# Side-chain changes in a nanobody designed against a Thermococcus DUF2299 protein

Target, a DUF2299 domain-containing protein from Thermococcus: MAGTHETIEVIKGIIHILEQAKMPSGIHIENSRDVTVEGNILINCGIEVKNSEKVEVFANRVDDKTRGEVIELLYDLIALLKYQPRDRSKIKEVLSKIKQIAEPVYYALISVSTLKDIMGL

Starting nanobody (VHH), numbered sequentially along the chain: EVQLVESGGGLVQPGGSLRLSCAASGRISSIYAMGWYRQAPGKGRELVAGITSRRGITGYADSVKGRFTISRDNAKNTLYLQMNSLRPEDTAVYYCAFIEGYRVEFDAEDVDYWGQGTLVTVSS

Folding the sequences together gives this model.
Amino acid sequence: MAGTHETIEVIKGIIHILEQAKMPSGIHIENSRDVTVEGNILINCGIEVKNSEKVEVFANRVDDKTRGEVIELLYDLIALLKYQPRDRSKIKEVLSKIKQIAEPVYYALISVSTLKDIMGL
Amino acid sequence: EVQLVESGGGLVQPGGSLRLSCAASGRISSIYAMGWYRQAPGKGRELVAGITSRRGITGYADSVKGRFTISRDNAKNTLYLQMNSLRPEDTAVYYCAFIEGYRVEFDAEDVDYWGQGTLVTVSS
Repeated sequence: MAGTHETIEVIKGIIHILEQAKMPSGIHIENSRDVTVEGNILINCGIEVKNSEKVEVFANRVDDKTRGEVIELLYDLIALLKYQPRDRSKIKEVLSKIKQIAEPVYYALISVSTLKDIMGL
Repeated sequence: EVQLVESGGGLVQPGGSLRLSCAASGRISSIYAMGWYRQAPGKGRELVAGITSRRGITGYADSVKGRFTISRDNAKNTLYLQMNSLRPEDTAVYYCAFIEGYRVEFDAEDVDYWGQGTLVTVSS
């Protein structure tokens, strides 16, 4: 299949970004005082506080479970492309699950022609 | 930790069949994938068959497709390799392999736990 190696390399790049253990800052507080961070939902990013006093952080939710699940689905996708590339229904199922829980990752994946063709897009 | 014990190897004639088993014990909840590798004399370990833990995605080396079937019994924590239509070139030590976490291409370098191996000899 033309582009399968390139497709796998794109998927590995996304995995590498997600596996970095360090979350990028979604909210960054530095050199500040009397700051309240409340009620935010952070997906694949965190709250970073530097050189600050009296910072209150509550009722925020970080969805790190989703990151782990997406990484597993990306590895499943690599396994399918390497060993079961004709099973388009399983590939579609994995891609649909990624879309459901990490839509930006899904759109990065289907920008690759091999996966776009499988999805009929 | 995970401990793996292979069994089922032996001497068989060409065209025959064997079923390898790999009993796993220990903390297996973190295992992403499992597989069988083999090593013929003077060669490196090569993938024979792999299966992912959650979705059961299987992969086979081209040399064994259609002849070998990987499967698992989660109730017994046991991985199987059904080997049919055996050929002399299938002669090797077969190793059970478990891969922890989410980092998998079924390369031997990805393997976290190896069994001790079971010898399969295919000879007249």

All structures and binding outcomes described here are computed predictions, and none has been measured.

## Design 1

Q: Is changing V to G at binder position 104, in CDR3, predicted to be beneficial, detrimental or neutral?

A: Beneficial, and this design becomes the running best. V104 only grazes target Y75, whereas G104 forms a hydrogen bond from backbone to backbone with target A79. Next door, binder E105 gains packing and a salt bridge with target K82. Glycine is flexible and has no side chain, so it plausibly lets the loop settle closer to the target helix.

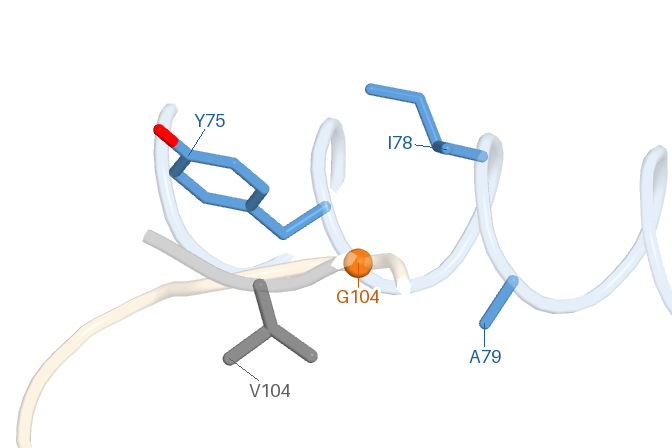
V to G at binder position 104, with the old side chain in gray, the new residue in orange and target Y75, I78 and A79 in blue. Only one of the repeated predictions is pictured each time, with dashes for its possible hydrogen bonds; the text goes by what most predictions agree on, which may be fewer bonds.

## Design 2

Q: Should I expect Y to F at position 102, in CDR3, to boost binding?

A: Yes, a boost is predicted, and F102 joins G104 in the running best. Y102 lies against target I71, E72 and Y75, with its backbone hydrogen-bonded to Y75. F102 rests on target A79 instead, while binder R103 gains packing against Y75. Losing the hydroxyl may suit the ring to the small nonpolar patch around that alanine.

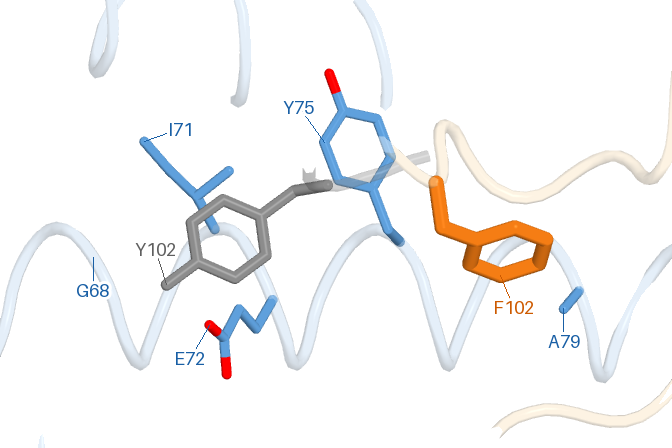
Y to F at binder position 102, with target G68, I71, E72, Y75 and A79.

## Design 3

Q: With R to Y at position 55, in CDR2, is the design predicted to bind less well than the running best?

A: No, comparable binding is predicted, and R55 stays. The arginine forms a salt bridge with target D76 but sits near the like charge of target K97. Tyrosine packs against target L73, D76, E93 and V94, and its backbone hydrogen-bonds to K90. At target Q84, binder I57 gains packing and binder T58 loses a hydrogen bond. These gains and losses may roughly cancel.

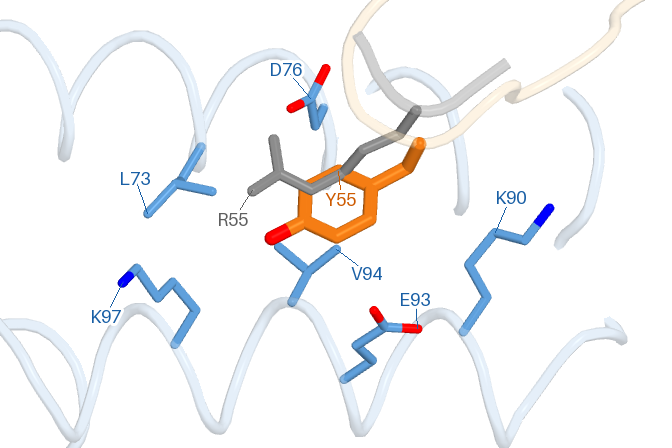
R to Y at binder position 55, with target L73, D76, K90, E93, V94 and K97.

## Design 4

Q: Is G to F at position 104, in CDR3, harmful or helpful?

A: Very harmful, according to the prediction, so G104 stays. In the running best, glycine lightly touches target Y75, I78, A79 and Y83; phenylalanine brushes only Y75. Binder F102 and E105 lose their packing on target A79 and K82, respectively, and binder F106 loses its backbone hydrogen bond to target Y83. New contacts from binder Y32 and L47 do not compensate. The bulky ring probably displaces the loop.

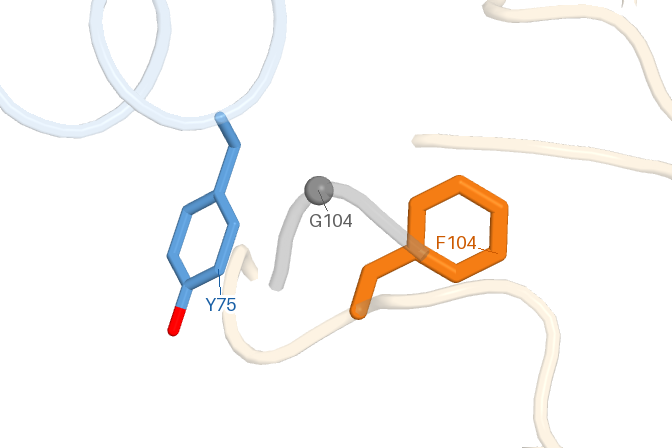
G to F at binder position 104, with target Y75 and the old binder overlaid on the new pose.

## Design 5

Q: Does E to S at position 105, in CDR3, disrupt the binder's association with the target?

A: No, modelled association is about the same, and the running best keeps E105. Glutamate forms salt bridges with target K12 and K82 and packs against K82, while serine just skims K82 and Y83. Binder R55 gains packing on target L73. The contacts do not readily explain so small an effect, although salt bridges exposed to water often contribute little net stability.

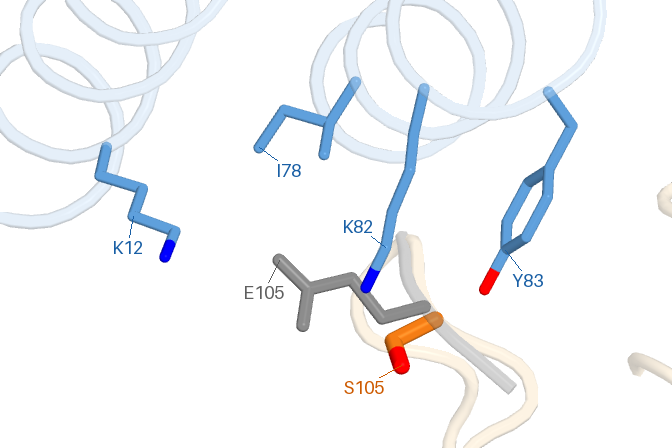
E to S at binder position 105, with target K12, I78, K82 and Y83.

## Design 6

Q: What verdict describes the predicted binding consequence of F to L at position 106, in CDR3?

A: Decline. F106 is retained. Both side chains lie against target Y83, but with leucine the backbone hydrogen bond to Y83 disappears, and binder E105 stops packing on target K82. An aromatic ring may fit the tyrosine in a way that also holds the neighboring backbone in place.

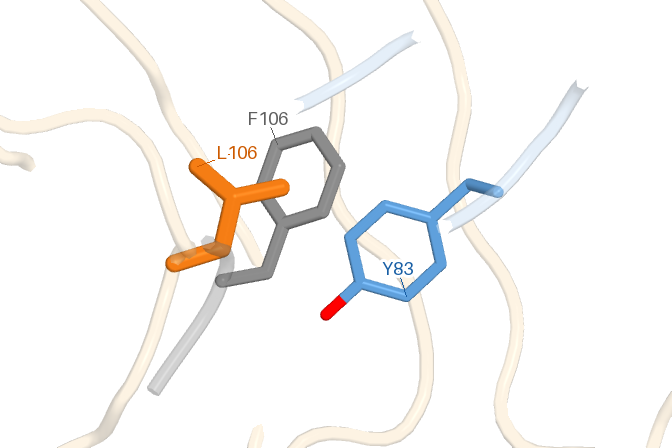
F to L at binder position 106, with target Y83.

## Design 7

Q: Which label fits G to Y at position 56 together with G to V at position 59, both in CDR2: beneficial, detrimental or neutral?

A: Detrimental to predicted binding, so neither is kept. Y56, like the glycine, hardly reaches target K90. V59 turns a faint contact with target Y83 into packing, and binder L47, R55 and K65 gain contacts too. However, binder Y32 and I57 lose packing on target E72 and A79, respectively, and binder T58 loses a hydrogen bond to target Q84. Added bulk may shift CDR2, but neither change can be blamed individually.

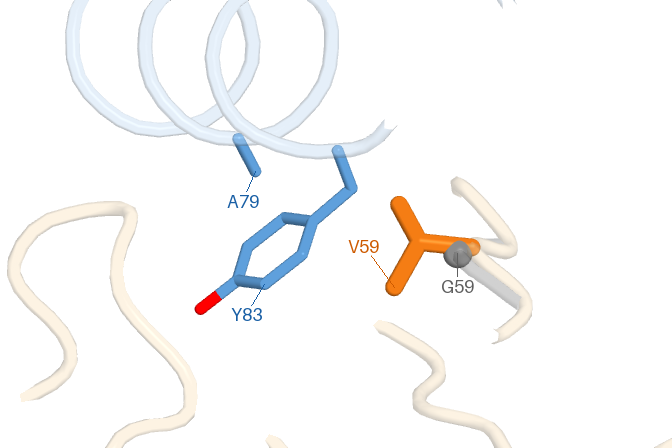
G to V at binder position 59, with target A79 and Y83 and the old binder overlaid on the new pose.

## Design 8

Q: Should I expect a boost from Y to F at position 32, in CDR1, combined with G to S at position 104, in CDR3?

A: No, expect a large decline; the running best stands. Beforehand, Y32 rests against target E72, and G104 skims target Y75, I78, A79 and Y83. The changed binder cannot be placed reliably on the target, so there are no new contacts to interpret. The pair removes a hydroxyl from CDR1 and adds a side chain close to the target helix, and this design alone cannot separate those effects.

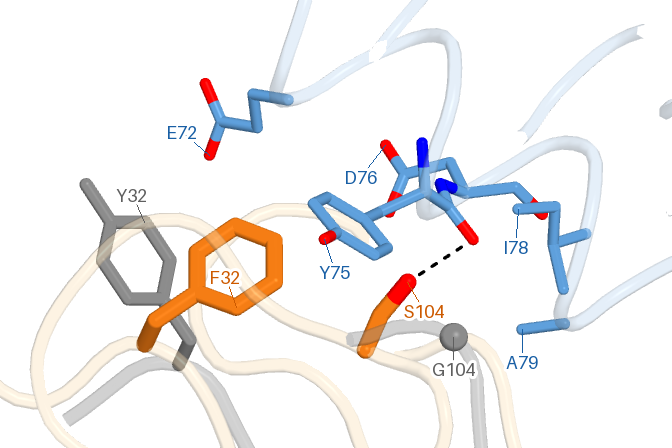
Y to F at binder position 32 and G to S at position 104, with target E72, Y75, D76, I78 and A79.

## Design 9

Q: With G to V at position 59, in CDR2, and R to Y at position 103, in CDR3, is the design expected to bind less well than the running best?

A: Yes, it is predicted to bind less well, and both changes are dropped. V59 presses on target A79 and Y83, where glycine only grazes Y83. Y103 keeps the arginine's packing on target Y75 and adds hydrogen bonds to target D76 and the backbone of E72. Despite these and other gains, binder I57 loses packing on A79, and binder T58 and F106 lose hydrogen bonds to target Q84 and Y83, respectively. The I57 and T58 losses echo design 7, which casts suspicion on V59 without isolating it.

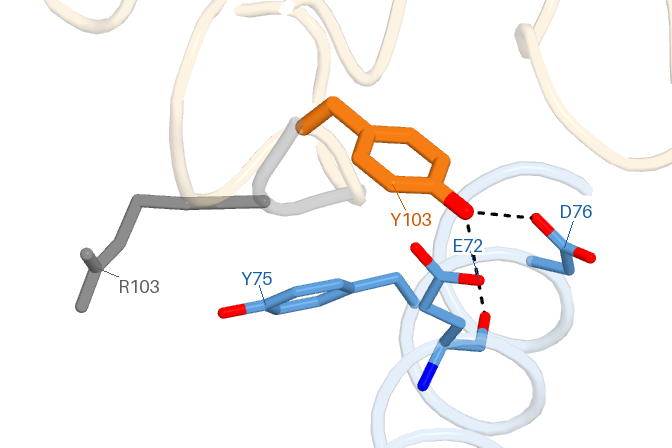
R to Y at binder position 103, with target E72, Y75 and D76.

## Design 10

Q: Is F to W at position 106, in CDR3, harmful or helpful?

A: Neither, as modelled, so F106 remains. Tryptophan preserves both the packing and the backbone hydrogen bond with target Y83. Binder framework residue L47 gains packing on Y83, and binder R55 on target L73, without evident benefit. Set beside the leucine result, this suggests that position 106 favors an aromatic side chain of either size.

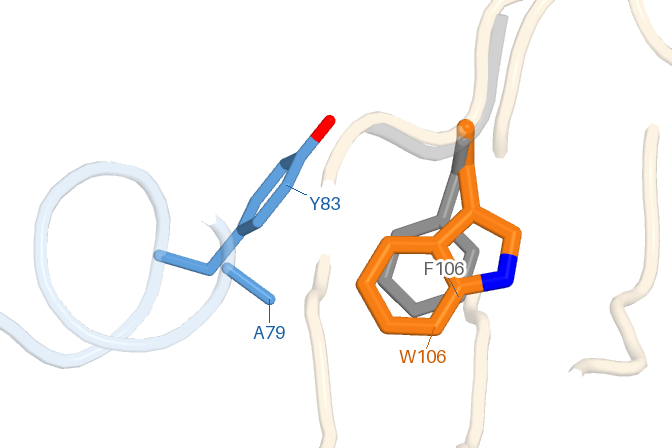
F to W at binder position 106, with target A79 and Y83.

## Design 11

Q: Do R to L at position 55 and G to L at position 56, both in CDR2, together disrupt association with the target?

A: No, predicted association is essentially unaffected, and neither is carried forward. L55 trades the salt bridge with target D76 for packing, removes the positive charge near target K97 and hydrogen-bonds through its backbone to target K90. Position 56 still scarcely meets K90. Binder R54 picks up a salt bridge with D76, which may replace the lost one.

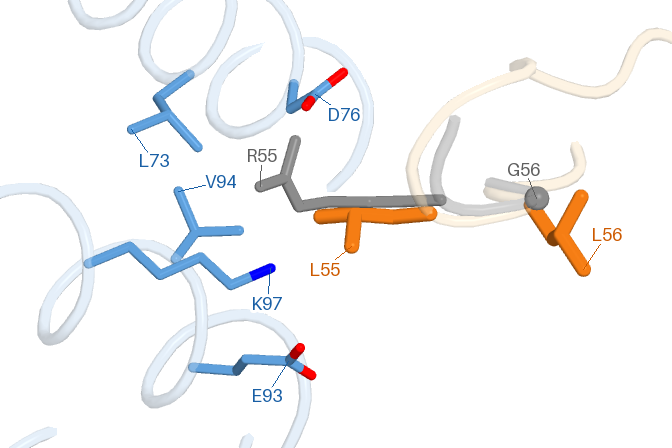
R to L at binder position 55 and G to L at position 56, with target L73, D76, E93, V94 and K97.

## Design 12

Q: What is the computed effect on binding of G to T at position 104, in CDR3?

A: Decline, and a steep one. G104 stays. In place of glycine's light touches, threonine packs against target Y75 and hydrogen-bonds to its backbone. Binder F102 moves from target A79 to I71, E72 and Y75, binder E105 loses packing on target K82, and binder F106 loses its hydrogen bond to target Y83. The branched side chain seems to gain its contacts at the expense of the loop's fit.

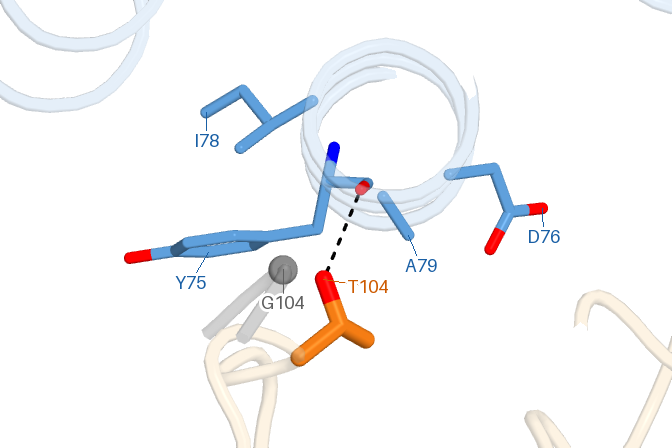
G to T at binder position 104, with target Y75, D76, I78 and A79.

## Design 13

Q: On its own, is G to S at position 104, in CDR3, beneficial, detrimental or neutral?

A: Detrimental to computed binding, so glycine is kept. Of the four target residues that glycine skims, serine reaches only Y75. Some contacts appear elsewhere, but binder F102 and R103 lose packing on target A79 and Y75, respectively, and binder F106 loses its hydrogen bond to target Y83. The penalty is smaller than with phenylalanine or threonine, consistent with a site that needs glycine's small size or backbone freedom.

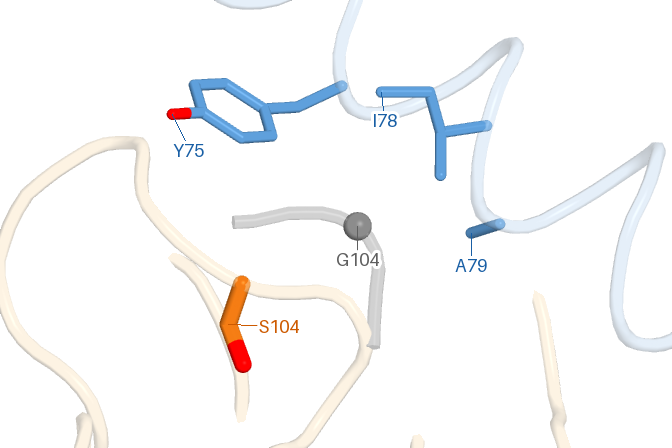
G to S at binder position 104, with target Y75, I78 and A79.

## Design 14

Q: Should I expect Y to K at position 32, in CDR1, plus G to R at position 101, in CDR3, to boost binding?

A: Yes, a boost is expected, and both enter the running best. Where Y32 packs against target E72, K32 forms a salt bridge with it. G101 has no consistent target contact, while R101 just reaches target E19. Placing positive charges near these acidic residues plausibly helps, though the credit cannot be divided between the two changes.

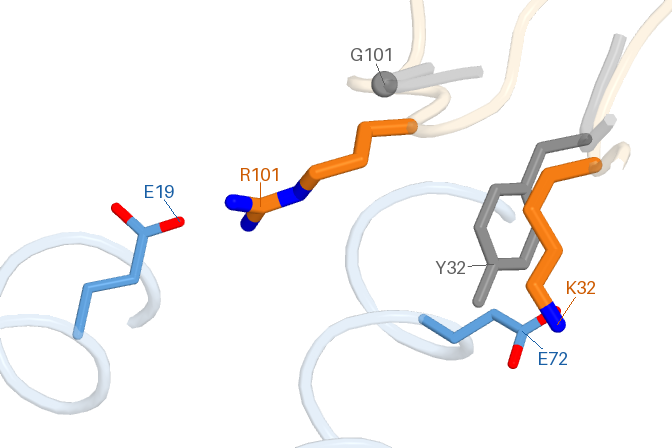
Y to K at binder position 32 and G to R at position 101, with target E19 and E72.

## Design 15

Q: Is E to D at position 105, in CDR3, predicted to weaken binding relative to the running best?

A: No, similar binding is expected, and E105 stays. The shorter aspartate keeps the salt bridge and packing with target K82, loses the bridge to target K12 and gains packing on target Y83. Binder T58 also loses a hydrogen bond to target Q84. As with serine, the K12 bridge appears dispensable.

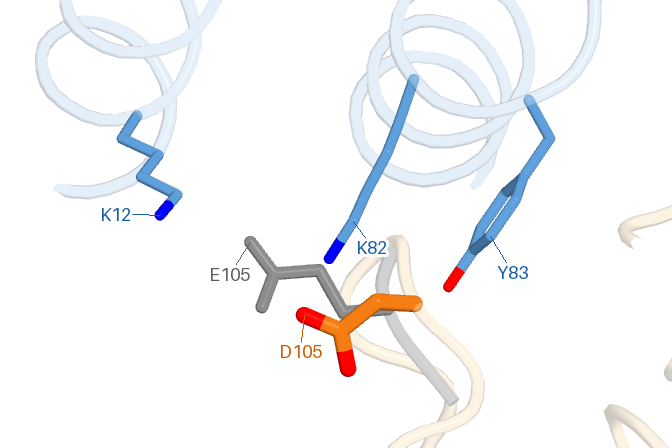
E to D at binder position 105, with target K12, K82 and Y83.

## What the target wants from a binder

The overall best is design 14, which carries Y to K at position 32, G to R at 101, Y to F at 102 and V to G at 104. It is predicted to bind far better than the starting nanobody, with moderate confidence in the modelled interface.

Final sequence: EVQLVESGGGLVQPGGSLRLSCAASGRISSIKAMGWYRQAPGKGRELVAGITSRRGITGYADSVKGRFTISRDNAKNTLYLQMNSLRPEDTAVYYCAFIERFRGEFDAEDVDYWGQGTLVTVSS

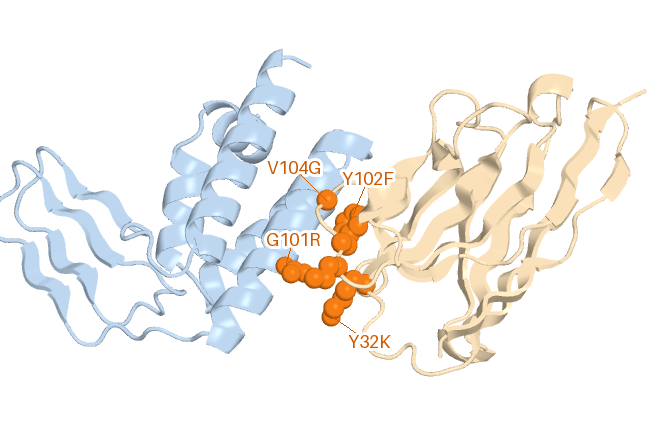
The whole final complex, with the target in pale blue, the binder in pale orange and the side chains that differ from the start as orange spheres.

The predictions favor a CDR3 that fits closely along the target's helical surface from Y75 to Y83. The clearest preference is for glycine at binder position 104, where valine, serine, threonine and phenylalanine all fare worse. Around it, F102 rests on target A79 and outperforms tyrosine, R103 lies against target Y75, and position 106 meets target Y83 better with phenylalanine or tryptophan than with leucine.

They also favor positive charge facing the target's acidic residues. Binder K32 and R54 pair with target E72, and binder R55 with target D76, although K32's benefit is seen only together with R101. Position 55 also accepts tyrosine, or leucine alongside L56, and position 105 accepts serine or aspartate, so not every salt bridge is needed.

In CDR2, nonpolar I57 covers target D76, A79 and L80, and polar T58 hydrogen-bonds to target Q84; neither is varied here. The predictions argue against a side chain at binder position 104, leucine at 106 and both combinations containing V59. More broadly, they favor preserving the fit of a whole loop over adding contacts at a single residue.